Engineer: The target is the medium/long-chain acyl-CoA thioesterase YigI from Alphaproteobacteria.

Target sequence: MPAAALRPAPITRNPAYATDIAASFARQGALVTIGAELGEVTPGRCVVRLIVTDRVRQHHGFVHGGIVGMIGDVAGCYAAMTLFDPGVEILTLEYKINFLRPANGDLLIATGQVVRSGRSVTVTTTEIEAVATDGTRSVCAILQQSSMPG

Starting minibinder: DDDDEDVFIDIDEDDDDGPVSYTHFTVNISDTLLFADVLYDKDDGEYVFNVHAVDDDDEITEYFGTASDKEELKEVIEEAFSDYGNVEVFFR

This is the structural model for those sequences.
Amino acid sequence: MPAAALRPAPITRNPAYATDIAASFARQGALVTIGAELGEVTPGRCVVRLIVTDRVRQHHGFVHGGIVGMIGDVAGCYAAMTLFDPGVEILTLEYKINFLRPANGDLLIATGQVVRSGRSVTVTTTEIEAVATDGTRSVCAILQQSSMPG
Amino acid sequence: DDDDEDVFIDIDEDDDDGPVSYTHFTVNISDTLLFADVLYDKDDGEYVFNVHAVDDDDEITEYFGTASDKEELKEVIEEAFSDYGNVEVFFR
């Protein structure tokens, strides 16, 4: 019987996963440049938050799709990395981003989750939400990704 | 059934050198848009799929799983989509 509707509860073998990921996040100059912040990190899951400023907007005032993709990629990669052995770096193989609507809001929240962790390839999905000034959330993009230890 | 919408999904496997093969597709069934990613993991010898179904109210349902071969993959995808229409999967 396929388990198409359920996400398995992953188990980490690195008790320092949250500390390791926070340190890695802090060293990424691109994330510092755009003002991205690390949110909750649990086994198989990672949240990245972006407070939207003019620096990340495109010419019509929405968040640039490349920025949406960057925070989605990071959230998915770190979600996968929670399940790696200590000291193992991550390498993205490929991702596809599906834009559902313009990224219009004061805050973006990217939530990466592991679909399946194999011997070398980990598959993740990431939903990116735009949060409006009044707190209304809507998913503006879905990113589907595979990665491996580097 | 003649009343159901028929949907045909064509999975094309790539014989490249990389550690995985991908197929990505987007399907609109009735008022639901489905984003799907199907990959074959060459190291573990299995298919991995994930699908997001986005309905008219922007409600998102995720379907995901694994399959050991093409026959199982076809069955699990067709079962996952069965609430949206008559779905048939083909491999190339």
């Amino acid at each position: 019987m396929p388990a198409a509707a359920l996400r398995p509860a992953p188990i980490t073998r690195n008790p320092a996963y949250a500390t390791d990921i926070a340190a890695s996040f802090a060293r990424q100059g691109a994330l510092v440049t755009i003002g991205a912040e690390l949110g909750e990190v649990t086994p198989g899951r990672c949240v990245v938050r972006l407070i939207v400023t003019d620096r990340v907007r495109q010419h019509h005032g929405f968040v640039h799709g490349g920025i949406v993709g960057m925070i989605g990629d990071v959230a998915g990669c770190y979600a996968a990395m929670t399940l790696f052995d200590p000291g193992v770096e991550i390498l993205t193989l490929e991702y596809k981003i599906n834009f559902l609507r313009p990224a219009n809001g004061d805050l973006l929240i990217a939530t990466g989750q592991v679909v399946r962790s194999g011997r070398s390839v980990t598959v993740t999905t990431t939903e990116i939400e735009a949060v409006a000034t009044d707190g209304t959330r809507s998913v503006c993009a879905i990113l589907q990704q595979s990665s491996m230890p580097g | 059934d003649d009343d159901d919408e028929d949907v045909f999904i064509d999975i094309d496997e790539d014989d490249d050198d990389g550690p995985v093969s991908y197929t990505h597709f987007t399907v609109n069934i009735s008022d639901t848009l489905l984003f799907a990613d199907v990959l074959y993991d060459k190291d573990d010898g299995e298919y991995v799929f994930n699908v997001h179904a986005v309905d008219d109210d922007d409600e998102i349902t995720e379907y995901f799983g694994t399959a050991s071969d093409k026959e199982e993959l076809k069955e699990v995808i067709e079962e996952a989509f069965s609430d949206y229409g008559n779905v048939e999967v083909f491999f190339r």

Analyst: Every structure and binding outcome here is predicted rather than measured.

Engineer: What does F64H do in the first round?

Analyst: Binder Phe64, on strand 5, lies against the target's Leu6, Arg7, Pro8 and Val115. The substitution comes out ahead in the prediction, giving a new parent sequence. His64 still touches Arg7 and Val115 and adds a hydrogen bond to Arg7, so a polar ring may suit this partly charged spot.

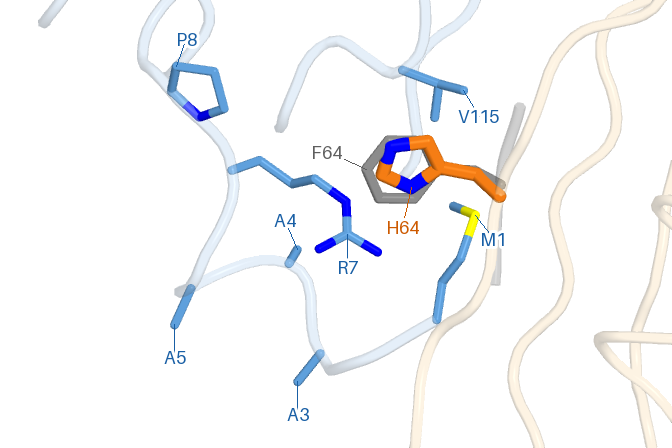
F64H near target Arg7 and Val115, with the old side chain gray, the new one orange and target residues blue. Each close-up shows one of several predicted models, with close polar atoms joined by dashes; the text goes by what most predictions agree on, which may be fewer bonds.

Engineer: And D37E/D58I/E62L?

Analyst: Binder Asp37 touches target Gln144, Asp58 pairs with target Arg101, and Glu62 sits near the target's like-charged Glu127. The variant scores far below the parent sequence. Glu37 gains a salt bridge to target Lys96, but Ile58 cannot form one with Arg101, and Leu62 hardly reaches the target. Losing that charge pair may contribute.

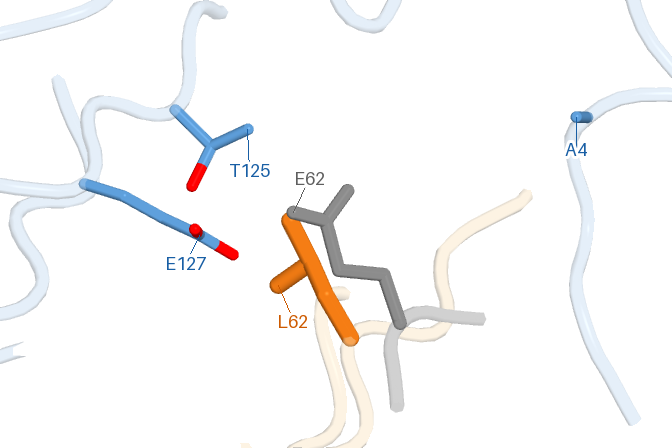
E62L beside target Thr125 and Glu127.

Engineer: How about Y22H/D41E/E62Y/H64D?

Analyst: Binder Tyr22 meets target Glu94, Gln145 and Ser146, and Asp41 pairs with target Arg116; Glu62 and His64 sit as before. The modelled interaction gets much weaker. Tyr62 hydrogen-bonds to target Glu127 and Asp64 pairs with target Arg7, but Glu41 loses the Arg116 salt bridge, which perhaps outweighs those gains.

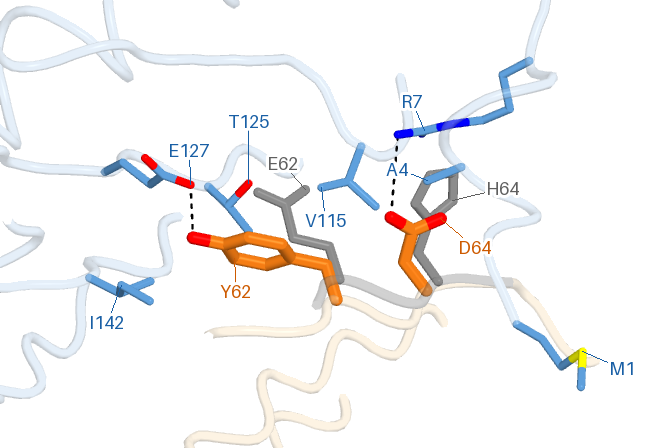
E62Y/H64D with target Arg7, Val115, Glu127 and Ile142.

Engineer: What happens with L39F/D44Y/D58E?

Analyst: Binder Leu39 rests on target Val121 and Val123, loop residue Asp44 pairs with target Arg116 and Arg119, and Asp58 with Arg101. This set falls far behind in the prediction. No reliable placement emerges, so contacts cannot explain why.

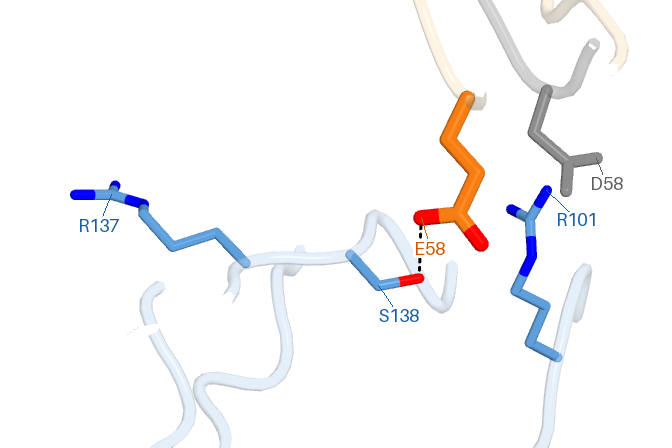
D58E near target Arg101, Arg137 and Ser138.

Engineer: And V20P/T26N/A36G/D37S?

Analyst: In the binder, loop residue Val20 touches target Leu93 and Val121, Thr26 hydrogen-bonds to target Lys96, and Asp37 meets target Gln144, which Ala36 only grazes. Together they are predicted to stabilize the complex, and all four substitutions carry forward. Pro20 keeps both hydrophobic contacts, Asn26 bonds to target Asn98, and Ser37 to Gln144. Neutral polar groups may suit these target amides, though no substitution is tested alone.

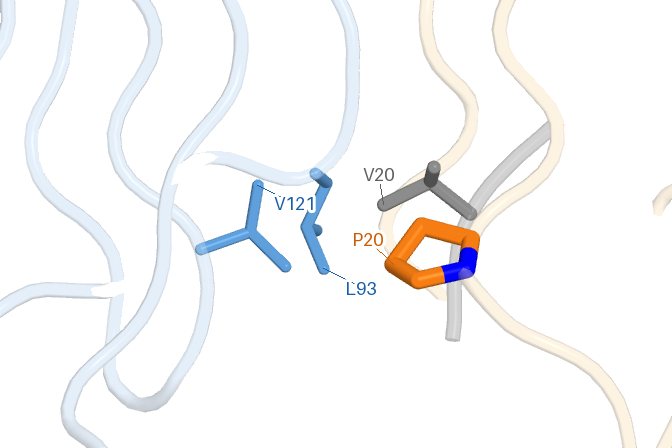
V20P against target Leu93 and Val121.

Engineer: What about Y22E/H52S/I60T/E62I?

Analyst: Binder Tyr22 lies by target Glu94, His52 by target Ile142 and Gln144, and Ile60 by target Val139 and Ile142, while Glu62 now pairs with target Arg7. The result scores far below the parent sequence. Its binding position is uncertain, so repulsion from Glu94 and poorer coverage of Ile142 are only guesses.

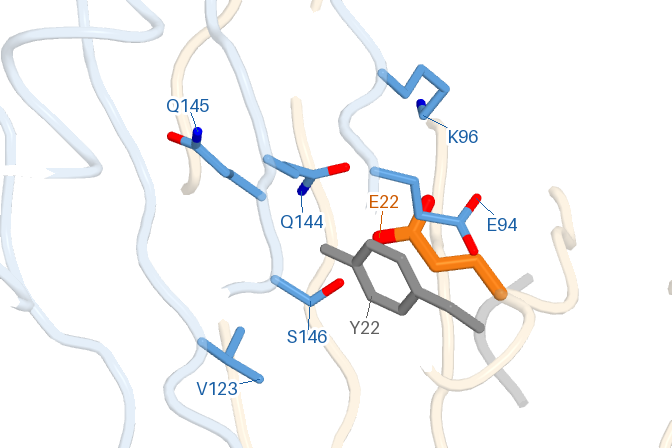
Y22E, laid onto the earlier design's pose, near target Glu94, Gln145 and Ser146.

Engineer: How does Y22V/V27A/N50V fare?

Analyst: Binder Tyr22 hydrogen-bonds to the backbone of target Gln145, and Val27 has no lasting contact. Asn50, on strand 4, touches target Val115 and bonds to target Thr125 and Gln144. The modelled interaction gets stronger, making this the parent sequence. Val50 nestles against those same three residues, while Val22 touches only target Glu94. Valine favors strands and may fit the nonpolar surface around Val115, but the credit belongs to the whole set.

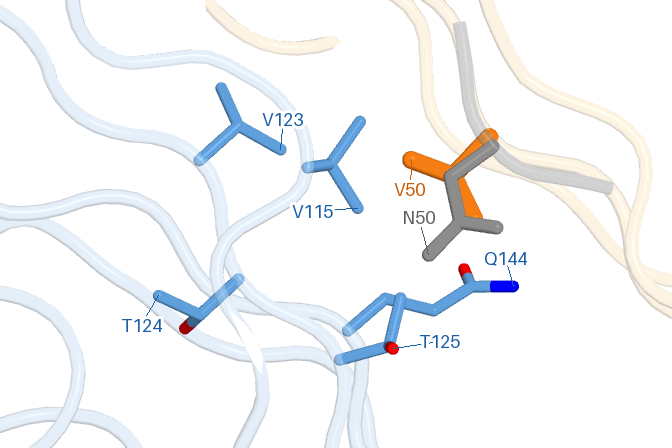
N50V among target Val115, Thr125 and Gln144.

Engineer: And F35M/D41P/D43S/Y63K?

Analyst: Binder Phe35 covers target Asn98, Leu100 and Ile142. Asp41 pairs with target Arg116, Asp43 bonds to target Arg119 and Ser120, and Tyr63 touches target Pro2. The set is predicted to destabilize the complex greatly. Met35 loses Ile142, the other three disengage, and binder Asp44 loses its Arg116 salt bridge. Proline may distort strand 3 as well as removing a useful charge.

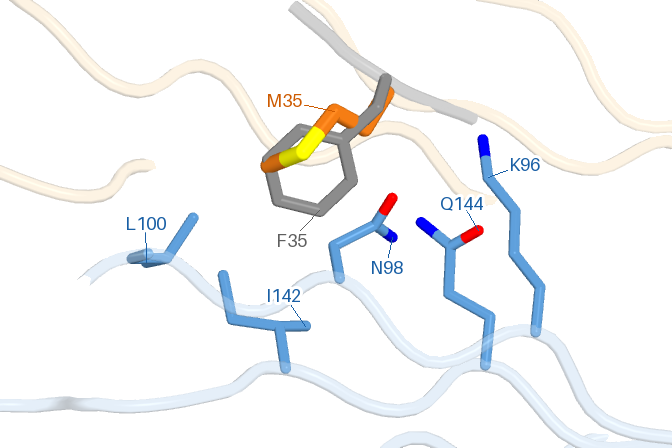
F35M with target Asn98, Leu100 and Ile142.

Engineer: What does L33F/H52A/E62M/E79H do?

Analyst: Binder Leu33 and Glu79 merely brush the target. His52 and Glu62 both touch target Thr125, with His52 bonding to target Gln144 and Glu62 pairing with target Arg7. This round comes out behind in the prediction. Ala52 retains only target Ile142 and Met62 only Thr125, so the missing polar bonds are a plausible cause.

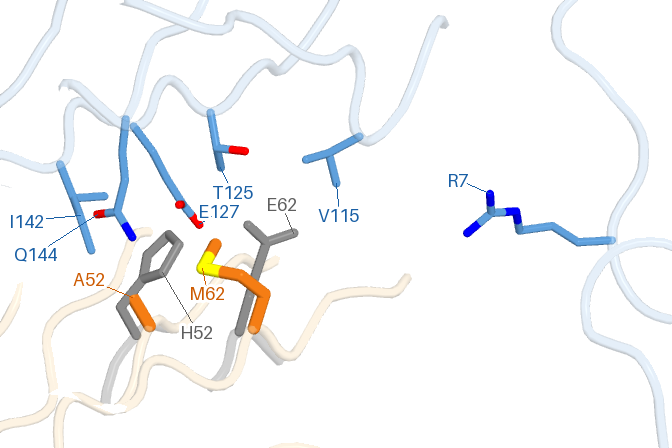
H52A/E62M near target Arg7, Thr125, Ile142 and Gln144.

Engineer: And D3E?

Analyst: Binder Asp3 is in a loop with no persistent target contact. The variant scores about level with the parent sequence, which stays. Glu3 finds no partner either, probably explaining the tie.

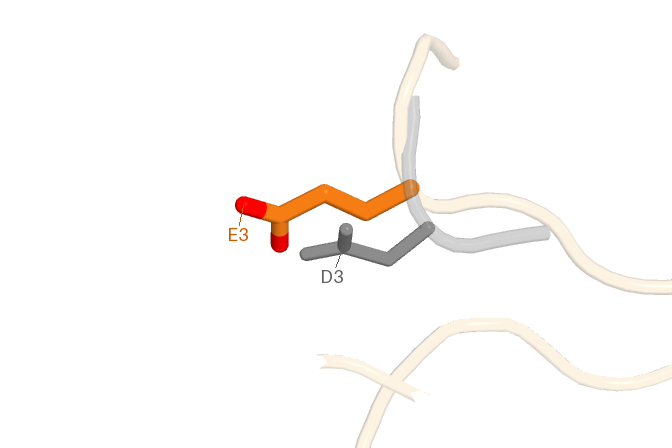
D3E, with no target residue close enough to draw.

Engineer: What about N26M/V51T/H64V?

Analyst: Binder Asn26 hydrogen-bonds to target Lys96 and Asn98, Val51 grazes target Gln144, and His64 bonds to target Arg7. The modelled interaction becomes far weaker. The binder shifts, and although Thr51 gains a backbone bond to Gln144, Met26 disengages and Val64 keeps only target Val115. The lost hydrogen bonds may have helped hold the sheet in place.

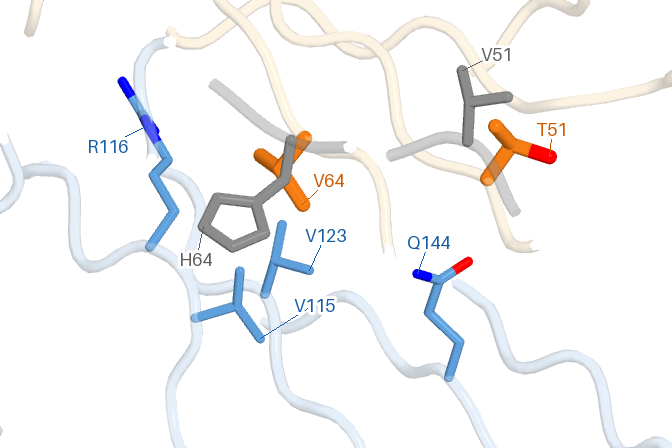
V51T/H64V near target Val115 and Gln144, with the old binder laid onto the new pose.

Engineer: And I29L/G36A/T66L?

Analyst: Binder Ile29 has no regular partner, Gly36 skims target Lys96 and Gln144, and Thr66 skims target Arg116. The prediction is essentially unchanged, so the parent sequence stays. Leu66 settles against Arg116, perhaps offsetting hydrogen bonds lost at binder Asn26 and Ser37.

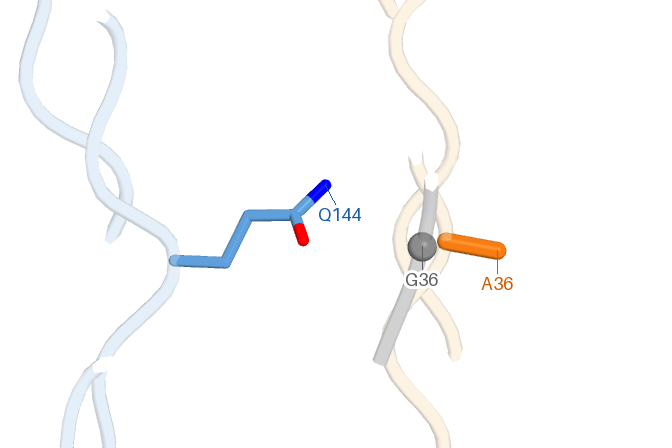
G36A beside target Gln144.

Engineer: How does H24Q/V50Y/E62T/T66W do?

Analyst: Binder His24 bonds to target Glu94, Val50 and Glu62 share target Thr125, Glu62 pairs with target Arg7, and Thr66 is peripheral. The variant lands far behind in the prediction. Trp66 reaches target Ala5 and Arg7, but Gln24 loses Glu94, Tyr50 loses Thr125, and Thr62 loses contact. Tyrosine may be too bulky here, and threonine too short.

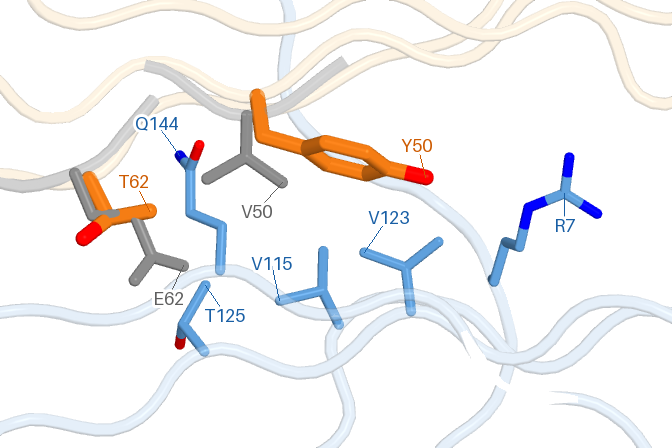
V50Y/E62T with target Arg7, Val115, Thr125 and Gln144.

Engineer: And D44Q/E62Y/Y63I?

Analyst: Binder Asp44 pairs with target Arg116 and Arg119, Glu62 with target Arg7, and Tyr63 rests on target Pro2. This scores below the parent sequence. Gln44 manages a hydrogen bond to Arg116, Tyr62 just grazes target Thr125, and Ile63 has no partner. Losing the salt bridges probably matters.

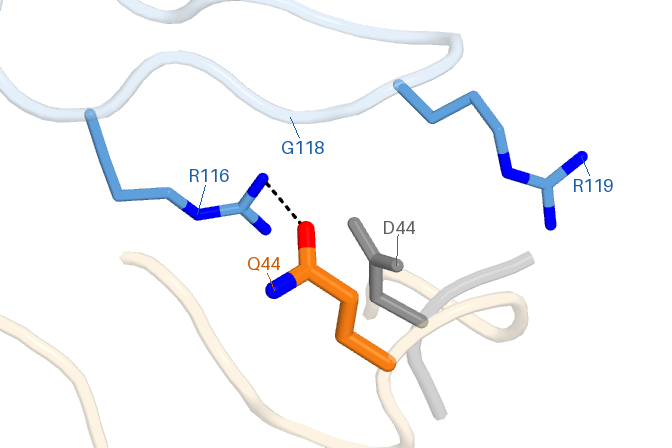
D44Q near target Arg116 and Arg119.

Engineer: What about L39K/D43A/D44S?

Analyst: Binder Leu39 touches target Val121, while Asp43 and Asp44 between them engage target Arg116, Arg119 and Ser120. These substitutions are predicted to destabilize the complex severely. Lys39 moves to target Val123, Ala43 simply touches Arg119, and Ser44 disengages. Removing acids while adding a positive charge likely suits this basic patch poorly.

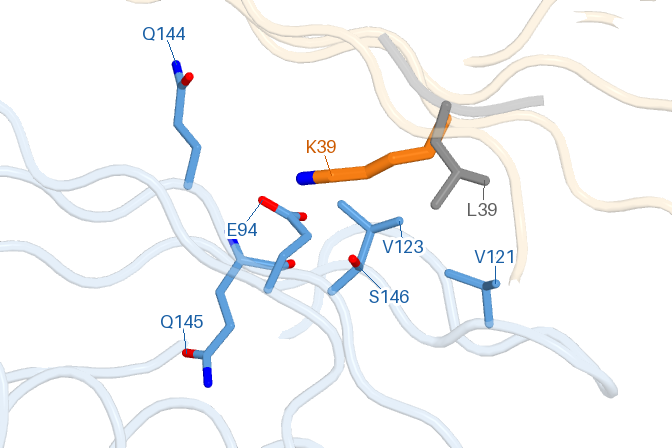
L39K near target Glu94, Val121 and Val123.

Engineer: Which design is best overall?

Analyst: The one from round seven, carrying V20P/Y22V/T26N/V27A/A36G/D37S/N50V/F64H. It scores far above the start, with a confidently predicted interface.

Final sequence: DDDDEDVFIDIDEDDDDGPPSVTHFNANISDTLLFGSVLYDKDDGEYVFVVHAVDDDDEITEYHGTASDKEELKEVIEEAFSDYGNVEVFFR

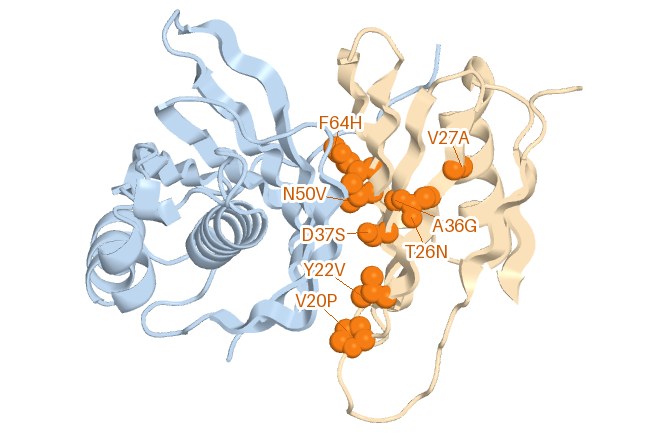
The final complex, with the target pale blue, the binder pale orange and side chains that differ from the start as orange spheres.

Engineer: What does this target want from a binder?

Analyst: The predictions favor a sheet with hydrophobic contacts flanked by acids. Binder Asp41, Asp44 and Glu46 meet target Arg116, with Asp44 also reaching Arg119, while Asp58 meets target Arg101 and Glu62 target Arg7. Nonpolar contact comes from binder Phe35 on target Leu100 and Ile142, Pro20 and Leu39 on target Val121, and compact Val50 on target Val115. Hydrogen-bonding side chains suit binder positions 24, 26, 37, 52 and 64, which face the target's Glu94, Lys96, Asn98, Gln144 and Arg7.

They disfavor stripping the acids that face arginines, making the hydrogen-bonding positions nonpolar, and placing proline at binder position 41 or a large ring at 50. Most substitutions come in groups, so these preferences remain inferences; only F64H shows a predicted gain on its own.